Nanobody swaps against ribosomal protein uL22

Target, the bacterial large ribosomal subunit protein uL22: MKTQATARYIRVPASKARLVLDHIRGKSVGESLATLQLAPKAAARLIEKVLRSAIANAEHNHQVRNLDDLRVVKAIADGGPSMKRVSPRAMGRAFFIKHRTSHLTIELSDETPRAESRRAGAR

Starting nanobody (VHH): QLQLVESGGGLVQAGGSMRLSCAASGTFDGIGLGWHRQAPGKQRELVAKIIGSFPLYDDSVKGRFTISRDNTKNTVYLQMNSLKVEDTAVYYCAAEYFLSSGDKYWGQGTQVTVSS

Modelled complex:
């Protein structure tokens, strides 16, 4: 069984998010939560919120009873739109601020890890 | 109602060892258990926690402290070796649900004093 959560328009560049997501991909949710809680990066707090949402979805939809039963099988950051804001200033011309965003997806599974869909010829 | 009962604190000589225990009353799944400490005049800080079966340690205690969990007894242990005077603090057991609510619960604390 698989359950996921997605958070869109998160104000973190996808490249920075991927660095943090790489540390949790393939791990149990317990190890992943511990890793995120120790990381000093702002992206780790945002990713932890998405992970907790995925855990809550797993409990609600599938009655998962034990954290050791769940593993992170996907941890993806896709590039979102760049947001340009006009910052008004009393002293003259407005200027533009660019904020990069990303869409974060975390998918959990309660199955023992096997190649999810081994296709012909691979080992 | 969840209750946390800490035990094992006291006075120990520097370089010595001590084992703390925290028993959680009732049945609980999806709870992370851990230890925080607070030295006089300082903020409470994480020492170690165990989430599911995965342990996590603050850098100041890695290699010296070991956290373990006995799920049949809903008990977490903190084995503290090579104790230093800087480890002197009130140690608090904490529990956090991760699967449903994320609620946190604290024990009353146990004093650990490391003499030189």
């Amino acid at each position: 069984m698989k359950t996921q959560a997605t958070a869109r328009y998160i104000r973190v560049p996808a490249s920075k998010a991927r660095l943090v997501l790489d540390h949790i991909r393939g791990k149990s949710v317990g190890e992943s939560l511990a890793t995120l809680q120790l990381a000093p990066k702002a992206a780790a707090r945002l990713i932890e919120k998405v992970l907790r949402s995925a855990i809550a979805n797993a409990e609600h939809n599938h009655q998962v009873r034990n954290l050791d039963d769940l593993r992170v099988v996907k941890a993806i950051a896709d590039g979102g739109p760049s947001m340009k804001r006009v910052s008004p200033r009393a002293m003259g011309r407005a200027f533009f601020i660019k904020h990069r965003t990303s869409h974060l997806t975390i998918e959990l599974s309660d199955e023992t890890p096997r190649a999810e869909s081994r296709r012909a010829g691979a080992r | 109602q969840l209750q946390l009962v800490e035990s094992g604190g006291g006075l120990v000589q520097a370089g010595g060892s001590m084992r703390l225990s925290c028993a959680a009353s009732g049945t609980f799944d999806g709870i992370g258990l851990g230890w925080h400490r607070q030295a006089p005049g300082k903020q409470r800080e994480l020492v170690a926690k165990i989430i599911g079966s995965f342990p996590l340690y603050d850098d100041s205690v890695k290699g010296r402290f070991t956290i373990s969990r006995d799920n049949t007894k809903n008990t977490v242990y903190l084995q503290m070796n090579s104790l230093k005077v800087e480890d002197t603090a009130v140690y608090y057991c904490a529990a956090e649900y991760f699967l449903s609510s994320g609620d946190k619960y604290w024990g009353q604390g146990t004093q650990v004093t490391v003499s030189s």

The site is mostly helical. Nanobody CDR2 covers a patch of small and nonpolar target residues (Gly30, Leu33, Ala34) bordered by Gln37 and Asp68, while CDR3 reaches target Arg52 and Leu67. Numbering is sequential along each chain and follows no antibody scheme. All structures and binding effects here are computed predictions, not experimental findings.

Round 1 tries L56D on the starting design, where binder Leu56 rests against target Ala34. Note on L56D: predicted binding goes down. The variant has no reliable pose, so its contacts are unknown. Probably a charged carboxylate is a poor substitute for leucine beside an alanine methyl group.

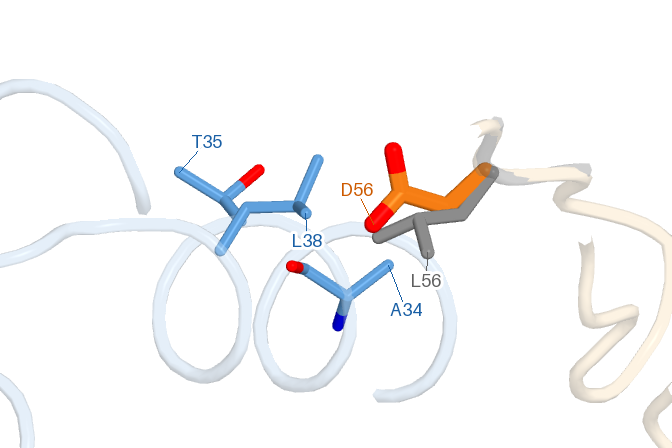
L56D overlaid on the earlier pose, with the old side chain in gray, the new one in orange and target Ala34, Thr35 and Leu38 in blue. The close-ups each come from a single predicted structure, whose polar contacts are dashed; the text counts only contacts that most of the models share.

Round 2 is F54W+L56Y+S100R. Binder Phe54 covers target Gly30, Glu31 and Ala34, binder Leu56 shares Ala34, and Ser100 has no steady partner. Modelled binding with these swaps worsens. The nanobody cannot be placed with confidence. Two bulkier side chains may crowd the same stretch of helix, though the arginine could also contribute.

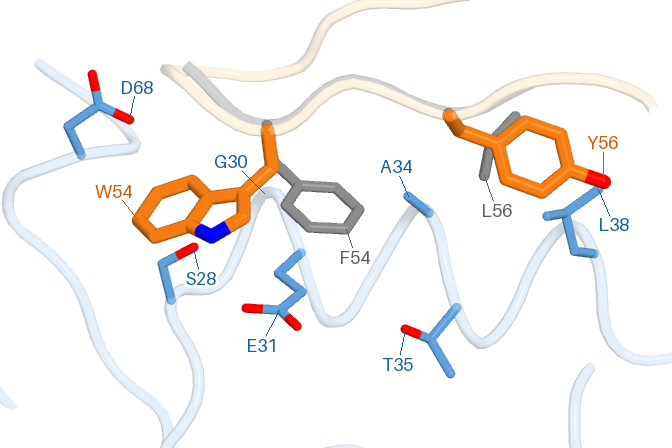
F54W and L56Y overlaid on the earlier pose, near target Gly30, Glu31, Ala34 and Leu38.

Round 3 makes K49H+G52N+F98L. Binder Lys49 hydrogen-bonds to target Gln37, Gly52 grazes target Leu67 and Asp68, and Phe98 lies against target Leu33 and Leu67. Status of this set: predicted affinity diminished versus the running best. No dependable pose emerges. Histidine may fall short of Gln37, and leucine offers less surface than a phenyl ring.

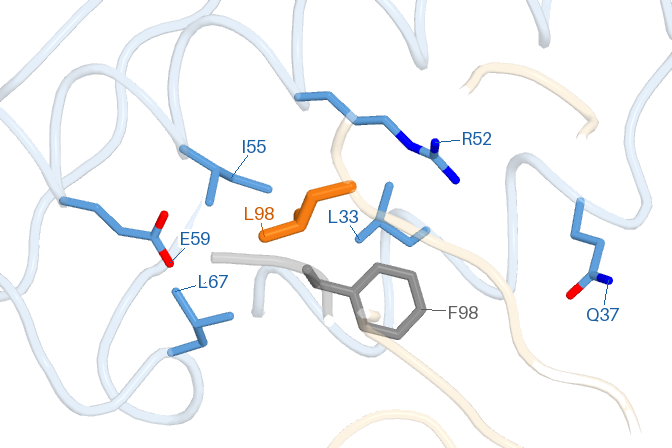
F98L with target Leu33, Arg52, Ile55 and Leu67.

Round 4 combines G52Y+F54N+S100H. In the binder, Gly52 sits at the edge of target Leu67 and Asp68, Phe54 covers the Ala34 patch, and Ser100 makes no lasting contact. Predicted binding goes down, and the placement is uncertain. Asparagine plausibly gives up the ring's broad packing, while tyrosine may not fit where glycine does.

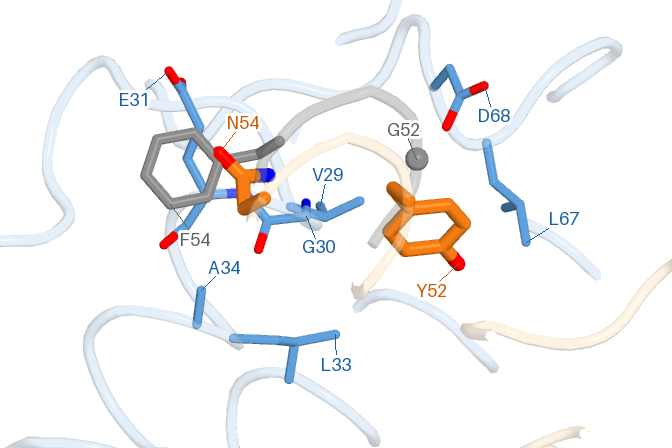
F54N and G52Y with target Gly30, Glu31, Ala34, Leu67 and Asp68.

Round 5 is D29P+I51V+L56Q+Y97R. Binder Asp29 and Tyr97 brush target Arg65 and Arg52 respectively. Binder Ile51 contacts target Gly30, Leu33 and Ala34, the last shared with Leu56. Binding with this set is predicted to worsen. New contacts cannot be assigned, but trimming Ile51 and making position 56 polar probably thins the nonpolar cover over the helix.

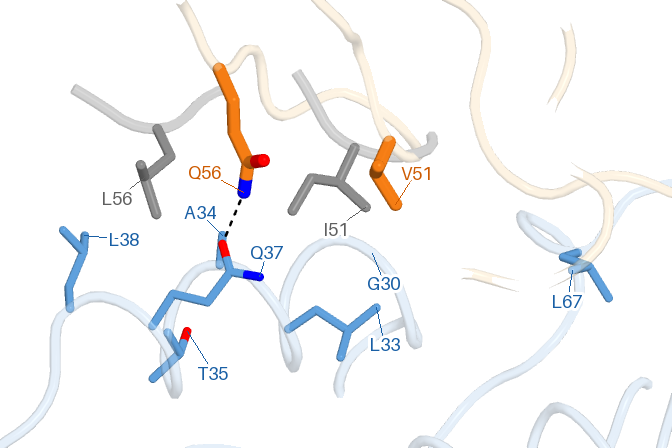
I51V and L56Q with target Gly30, Leu33, Ala34 and Leu38.

Round 6 tries G30L+F54H+L56W. The binder's Gly30 just reaches target Leu67, while its Phe54 and Leu56 meet at target Ala34. Status of the trio: computed affinity lower than the running best. No trustworthy pose shows why. A more polar ring at 54 or a much larger one at 56 could disturb CDR2, and the leucine's own effect is unknown.

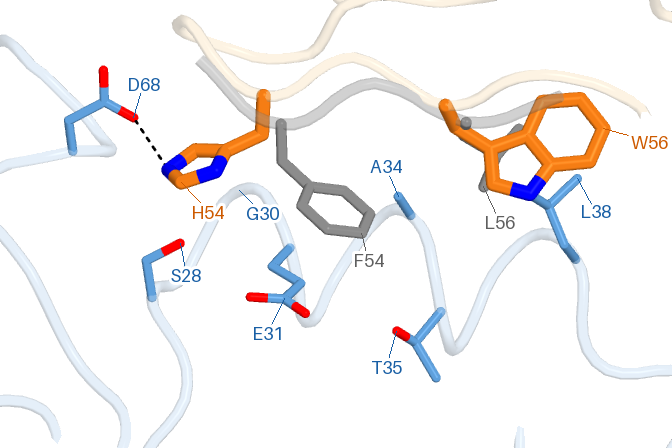
F54H and L56W with target Gly30, Glu31, Ala34 and Leu38.

Round 7 makes K49H+G52M+S53N. Binder Lys49 bonds to target Gln37, and Gly52 skims target Leu67 and Asp68. Binder Ser53 hydrogen-bonds to that aspartate through backbone and side chain. Note on these swaps: expected binding goes down. The pose is unresolved. Hydrogen bonds depend on distance and angle, so even polar replacements may fail to reproduce them.

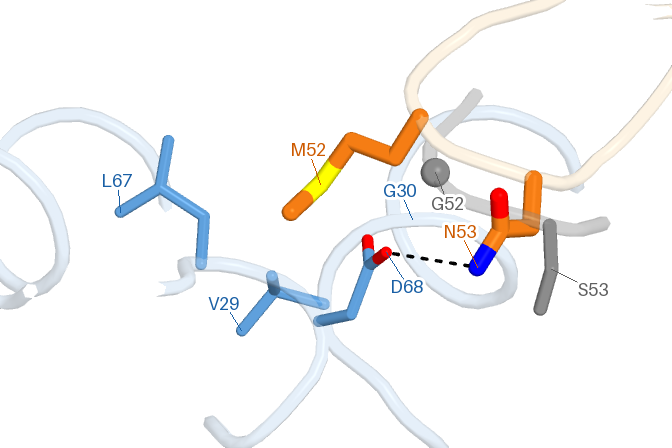
G52M and S53N with target Val29, Gly30, Leu67 and Asp68.

Round 8, K49N+S53K+F54N, replaces the binder's hydrogen-bond partners for target Gln37 and Asp68, along with its ring over target Gly30, Glu31 and Ala34. Modelled binding worsens, with no clear docking position. Lysine might in principle pair with Asp68, but altering so much of CDR2 probably costs more than such a pair could return.

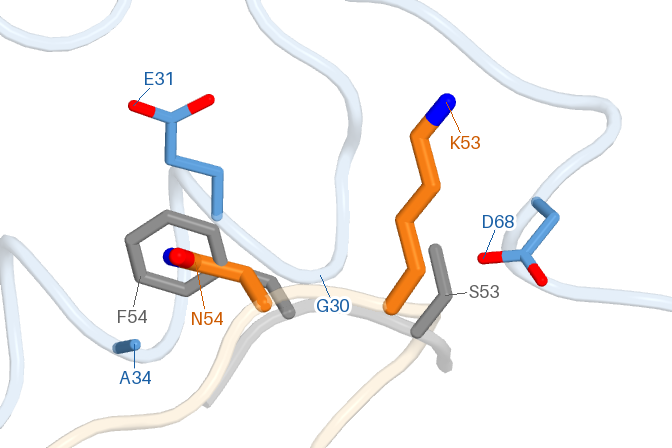
F54N and S53K overlaid on the earlier pose, with target Gly30, Glu31, Ala34 and Asp68.

Round 9 is D29Q+S53Q+L56M+S100R. Binder Asp29 lightly touches target Arg65, Ser53 bonds to target Asp68, Leu56 meets target Ala34, and Ser100 has no regular contact. Predicted affinity is diminished versus the running best. The geometry is too uncertain to read, though glutamine may be too long to hold Asp68 as serine does.

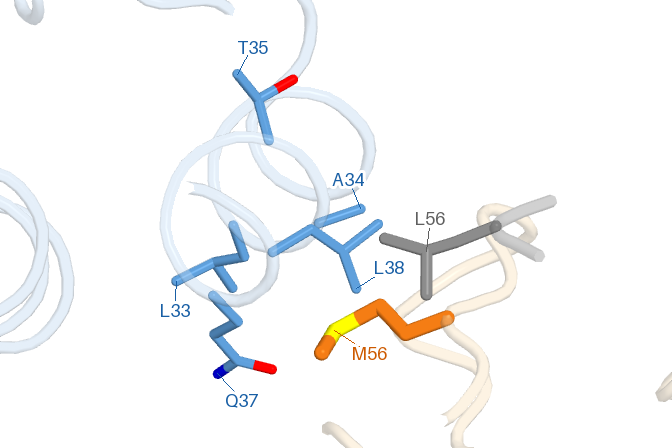
L56M with target Leu33, Ala34, Gln37 and Leu38.

Round 10 combines D29G+F54M+Y97G+S100N. Of these binder residues only Phe54 is well seated, on the Ala34 patch. Asp29 and Tyr97 graze target Arg65 and Arg52, and Ser100 lacks a steady partner. Note on this combination: computed binding goes down. No firm pose results. The glycines may loosen their loops, and methionine lacks a flat face to lay on the helix.

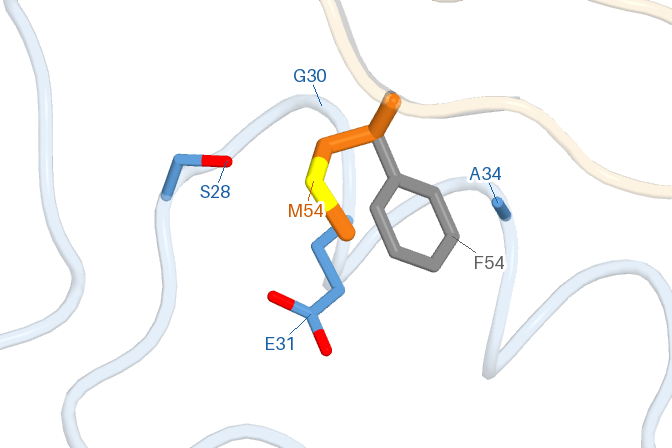
F54M overlaid on the earlier pose, with target Ser28, Gly30, Glu31 and Ala34.

Round 11 tries G52R+F54R+L56I+L99M. Binder Phe54 and Leu56 press on target Ala34, Gly52 brushes target Leu67 and Asp68, and Leu99 just reaches target Ala56. Predicted binding with these swaps worsens, and the complex is poorly defined. Although target Glu31 and Asp68 are acidic, two arginines may bring too much bulk and charge to the nonpolar patch beside them.

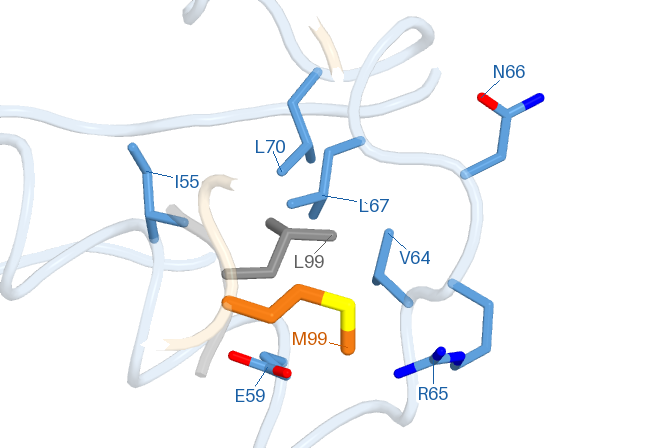
L99M with target Ile55, Glu59, Val64, Arg65 and Leu67.

Round 12 makes D29F+L56F+E96R+F98L. Binder Glu96 forms a salt bridge with target Arg52. Binder Phe98 contacts target Leu33 and Leu67, Leu56 contacts target Ala34, and Asp29 skims target Arg65. Status of this set: modelled affinity below the running best, still the starting design. There is no reliable pose. Repulsion between the new arginine and Arg52 is one possible cause.

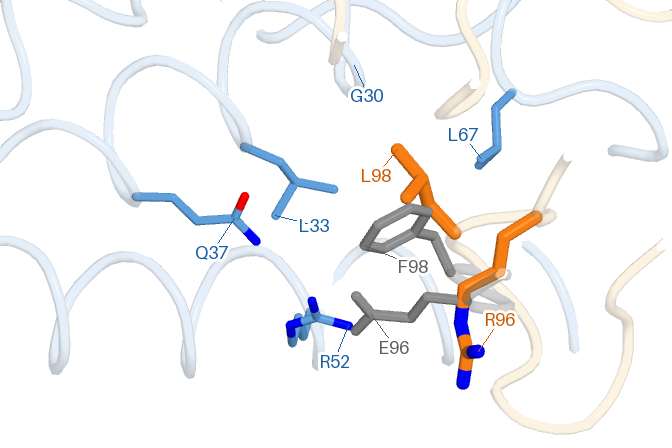
F98L and E96R with target Leu33, Gln37, Arg52 and Leu67.

Round 13 tries G30F in CDR1, where binder Gly30 only grazes target Leu67. Note on G30F: predicted binding goes up, and this design becomes the running best. The ring settles against target Ile55, Glu59, Val64, Arg65 and Leu67, apparently filling a hollow between helix and loop that glycine leaves empty. Elsewhere, binder Leu99 now meets target Glu59, and binder Glu96 comes near the like charge of target Glu48. Because the swap is made alone, the gain belongs to it, most likely through burial of nonpolar surface.

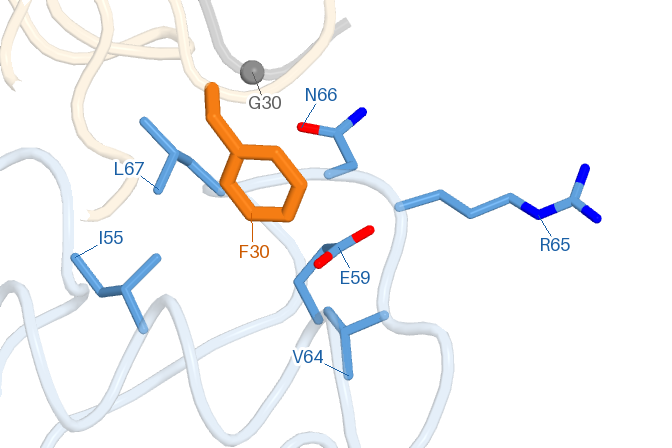
G30F with target Ile55, Glu59, Val64, Arg65, Asn66 and Leu67.

Round 14 adds D29S+G32I+S100P. In the running best, binder Asp29 leans on target Arg65, Gly32 has no steady contact, and Ser100 brushes target Ala56. Modelled binding with these swaps improves, and all three are carried forward. Ser29 only grazes target Glu59, Ile32 only grazes target Arg52, and Pro100 has no steady partner, so their own contacts explain little. However, binder Phe98 trades packing against Arg52 for a backbone hydrogen bond to it and gains target Ile55. Binder Leu99 moves from target Glu59 to Ala56, and Glu96 is no longer close to target Glu48. The swaps may together reseat CDR3.

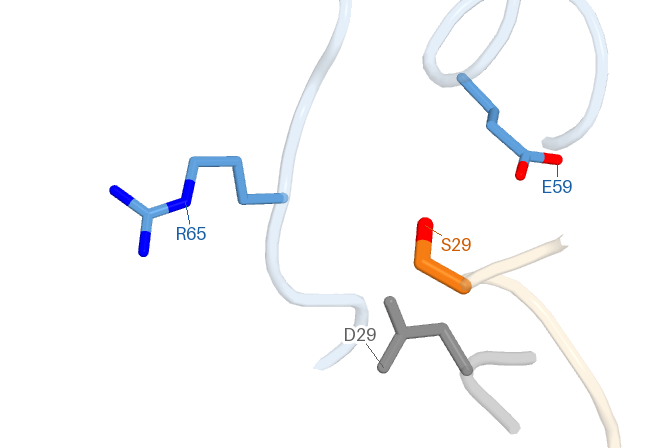
D29S with target Glu59 and Arg65.

Round 15 is S29R+F54R+E96Q. Binder Ser29 lightly touches target Glu59, Phe54 covers target Gly30, Glu31 and Ala34, and Glu96 pairs with target Arg52. Status of the trio: predicted affinity greatly diminished versus the running best. The nanobody has no convincing placement. Putting a flexible, charged chain in place of the ring at 54 is a plausible cause, though the three swaps, all shifting charge in the positive direction, cannot be separated.

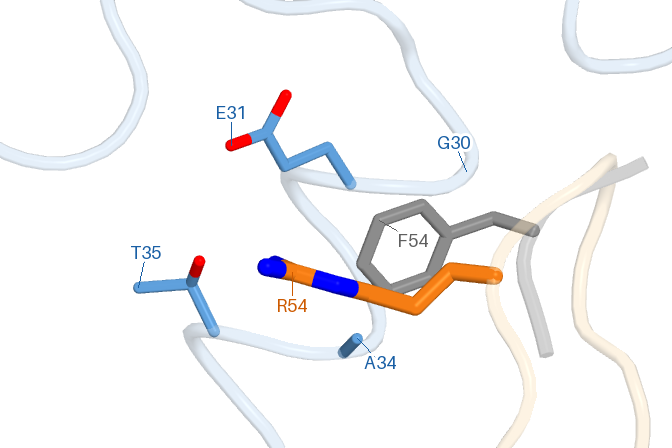
F54R with target Gly30, Glu31, Ala34 and Thr35.

Round 16 makes F30V+I32Q+I51N. Binder Phe30 fills its hollow, here reaching target Leu70 too, and has a backbone hydrogen bond to target Glu59. Ile32 skims target Arg52, and Ile51 rests on target Gly30 and Leu33. Computed binding goes down, so the round 14 design stays. Val30 keeps the backbone bond and touches Glu59, Arg65 and Leu67, but loses Ile55, Val64 and Leu70. Gln32 hydrogen-bonds to Arg52, binder Phe98 regains packing there, and Asn51 keeps the isoleucine's neighbours. The additions seem not to repay a half-empty hollow and a polar amide against Leu33.

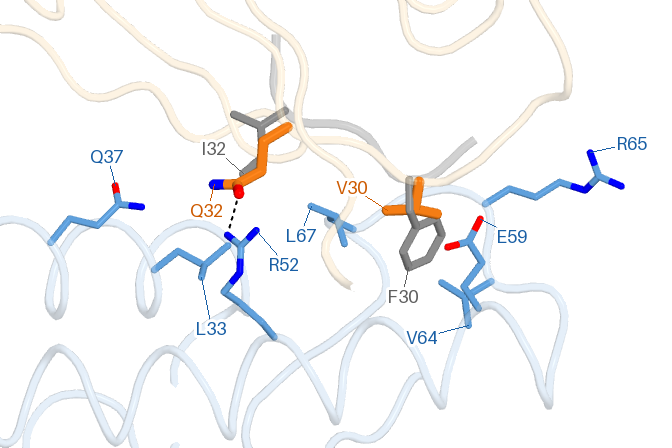
F30V and I32Q with target Arg52, Glu59, Val64, Arg65 and Leu67.

Round 17 combines F54Y+E96Q+F98I+L99D. Binder Phe54 covers the Ala34 patch, Glu96 makes the salt bridge to target Arg52, and Leu99 rests on target Ala56. Binder Phe98 contacts target Leu33, Ile55 and Leu67 and has its backbone bond to Arg52. Predicted binding with this set improves, making it the running best. Tyr54 preserves the ring's contacts, and Ile98 keeps all but Leu33. Gln96 gives up the salt bridge and merely brushes Arg52, Asp99 grazes Arg52 and Ala56, and binder Pro100 now lies against target Arg52 and Ser53. A closer CDR3 fit, perhaps helped by aspartate's charge near Arg52, may outweigh the losses, but the contacts do not single out a cause.

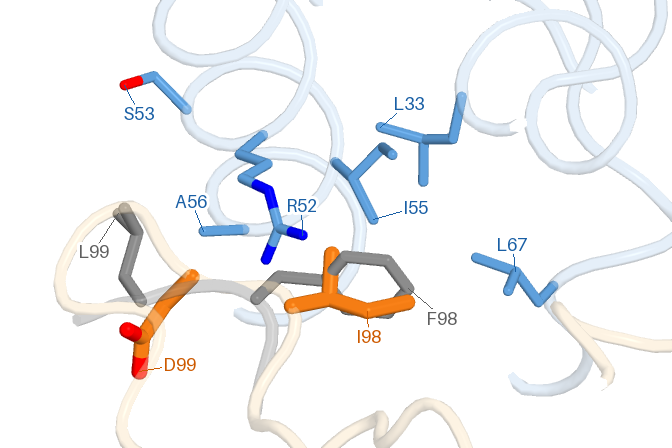
F98I and L99D with target Leu33, Arg52, Ile55, Ala56 and Leu67.

The best design overall comes from round 17 and is predicted to bind far better than the start. It carries D29S+G30F+G32I+F54Y+E96Q+F98I+L99D+S100P, and its interface is modelled with confidence.

Final nanobody: QLQLVESGGGLVQAGGSMRLSCAASGTFSFIILGWHRQAPGKQRELVAKIIGSYPLYDDSVKGRFTISRDNTKNTVYLQMNSLKVEDTAVYYCAAQYIDPSGDKYWGQGTQVTVSS

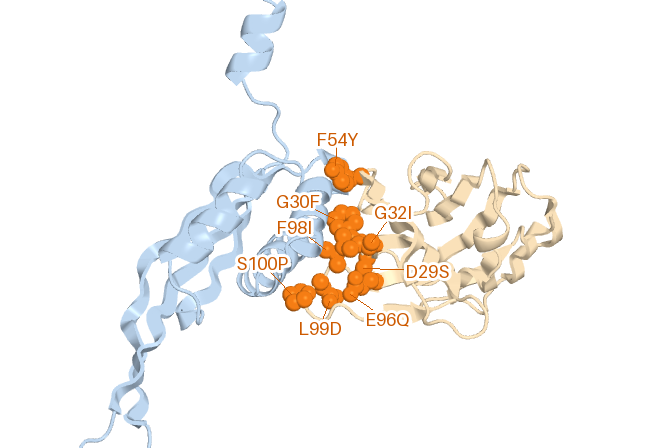
The whole final complex, with the target in pale blue, the binder in pale orange and side chains that differ from the start as orange spheres.

Against this target, the predictions favor a large nonpolar side chain at binder position 30, filling the hollow lined by target Ile55, Val64 and Leu67. Phenylalanine there is the only gain traced to a single swap, and valine covers less of it. In CDR2 they favor Lys49 and Ser53 for hydrogen bonds to target Gln37 and Asp68, and Ile51, Leu56 and phenylalanine or tyrosine at 54 to cover the target helix from Gly30 to Leu38. In CDR3 they favor backbone hydrogen bonds from positions 97 and 98 to target Arg52, isoleucine or phenylalanine at 98 against target Ile55 and Leu67, and proline at 100. The Glu96 salt bridge appears dispensable.

The predictions argue most directly against aspartate at binder position 56. They also discourage replacing Gly52 with anything larger, disturbing binder Lys49 or Ser53, and putting arginine, asparagine, histidine, methionine or tryptophan at 54, although those swaps appear only in combinations. Overall, they favor keeping CDR2 close to its starting chemistry while CDR1 and CDR3 add packing around it.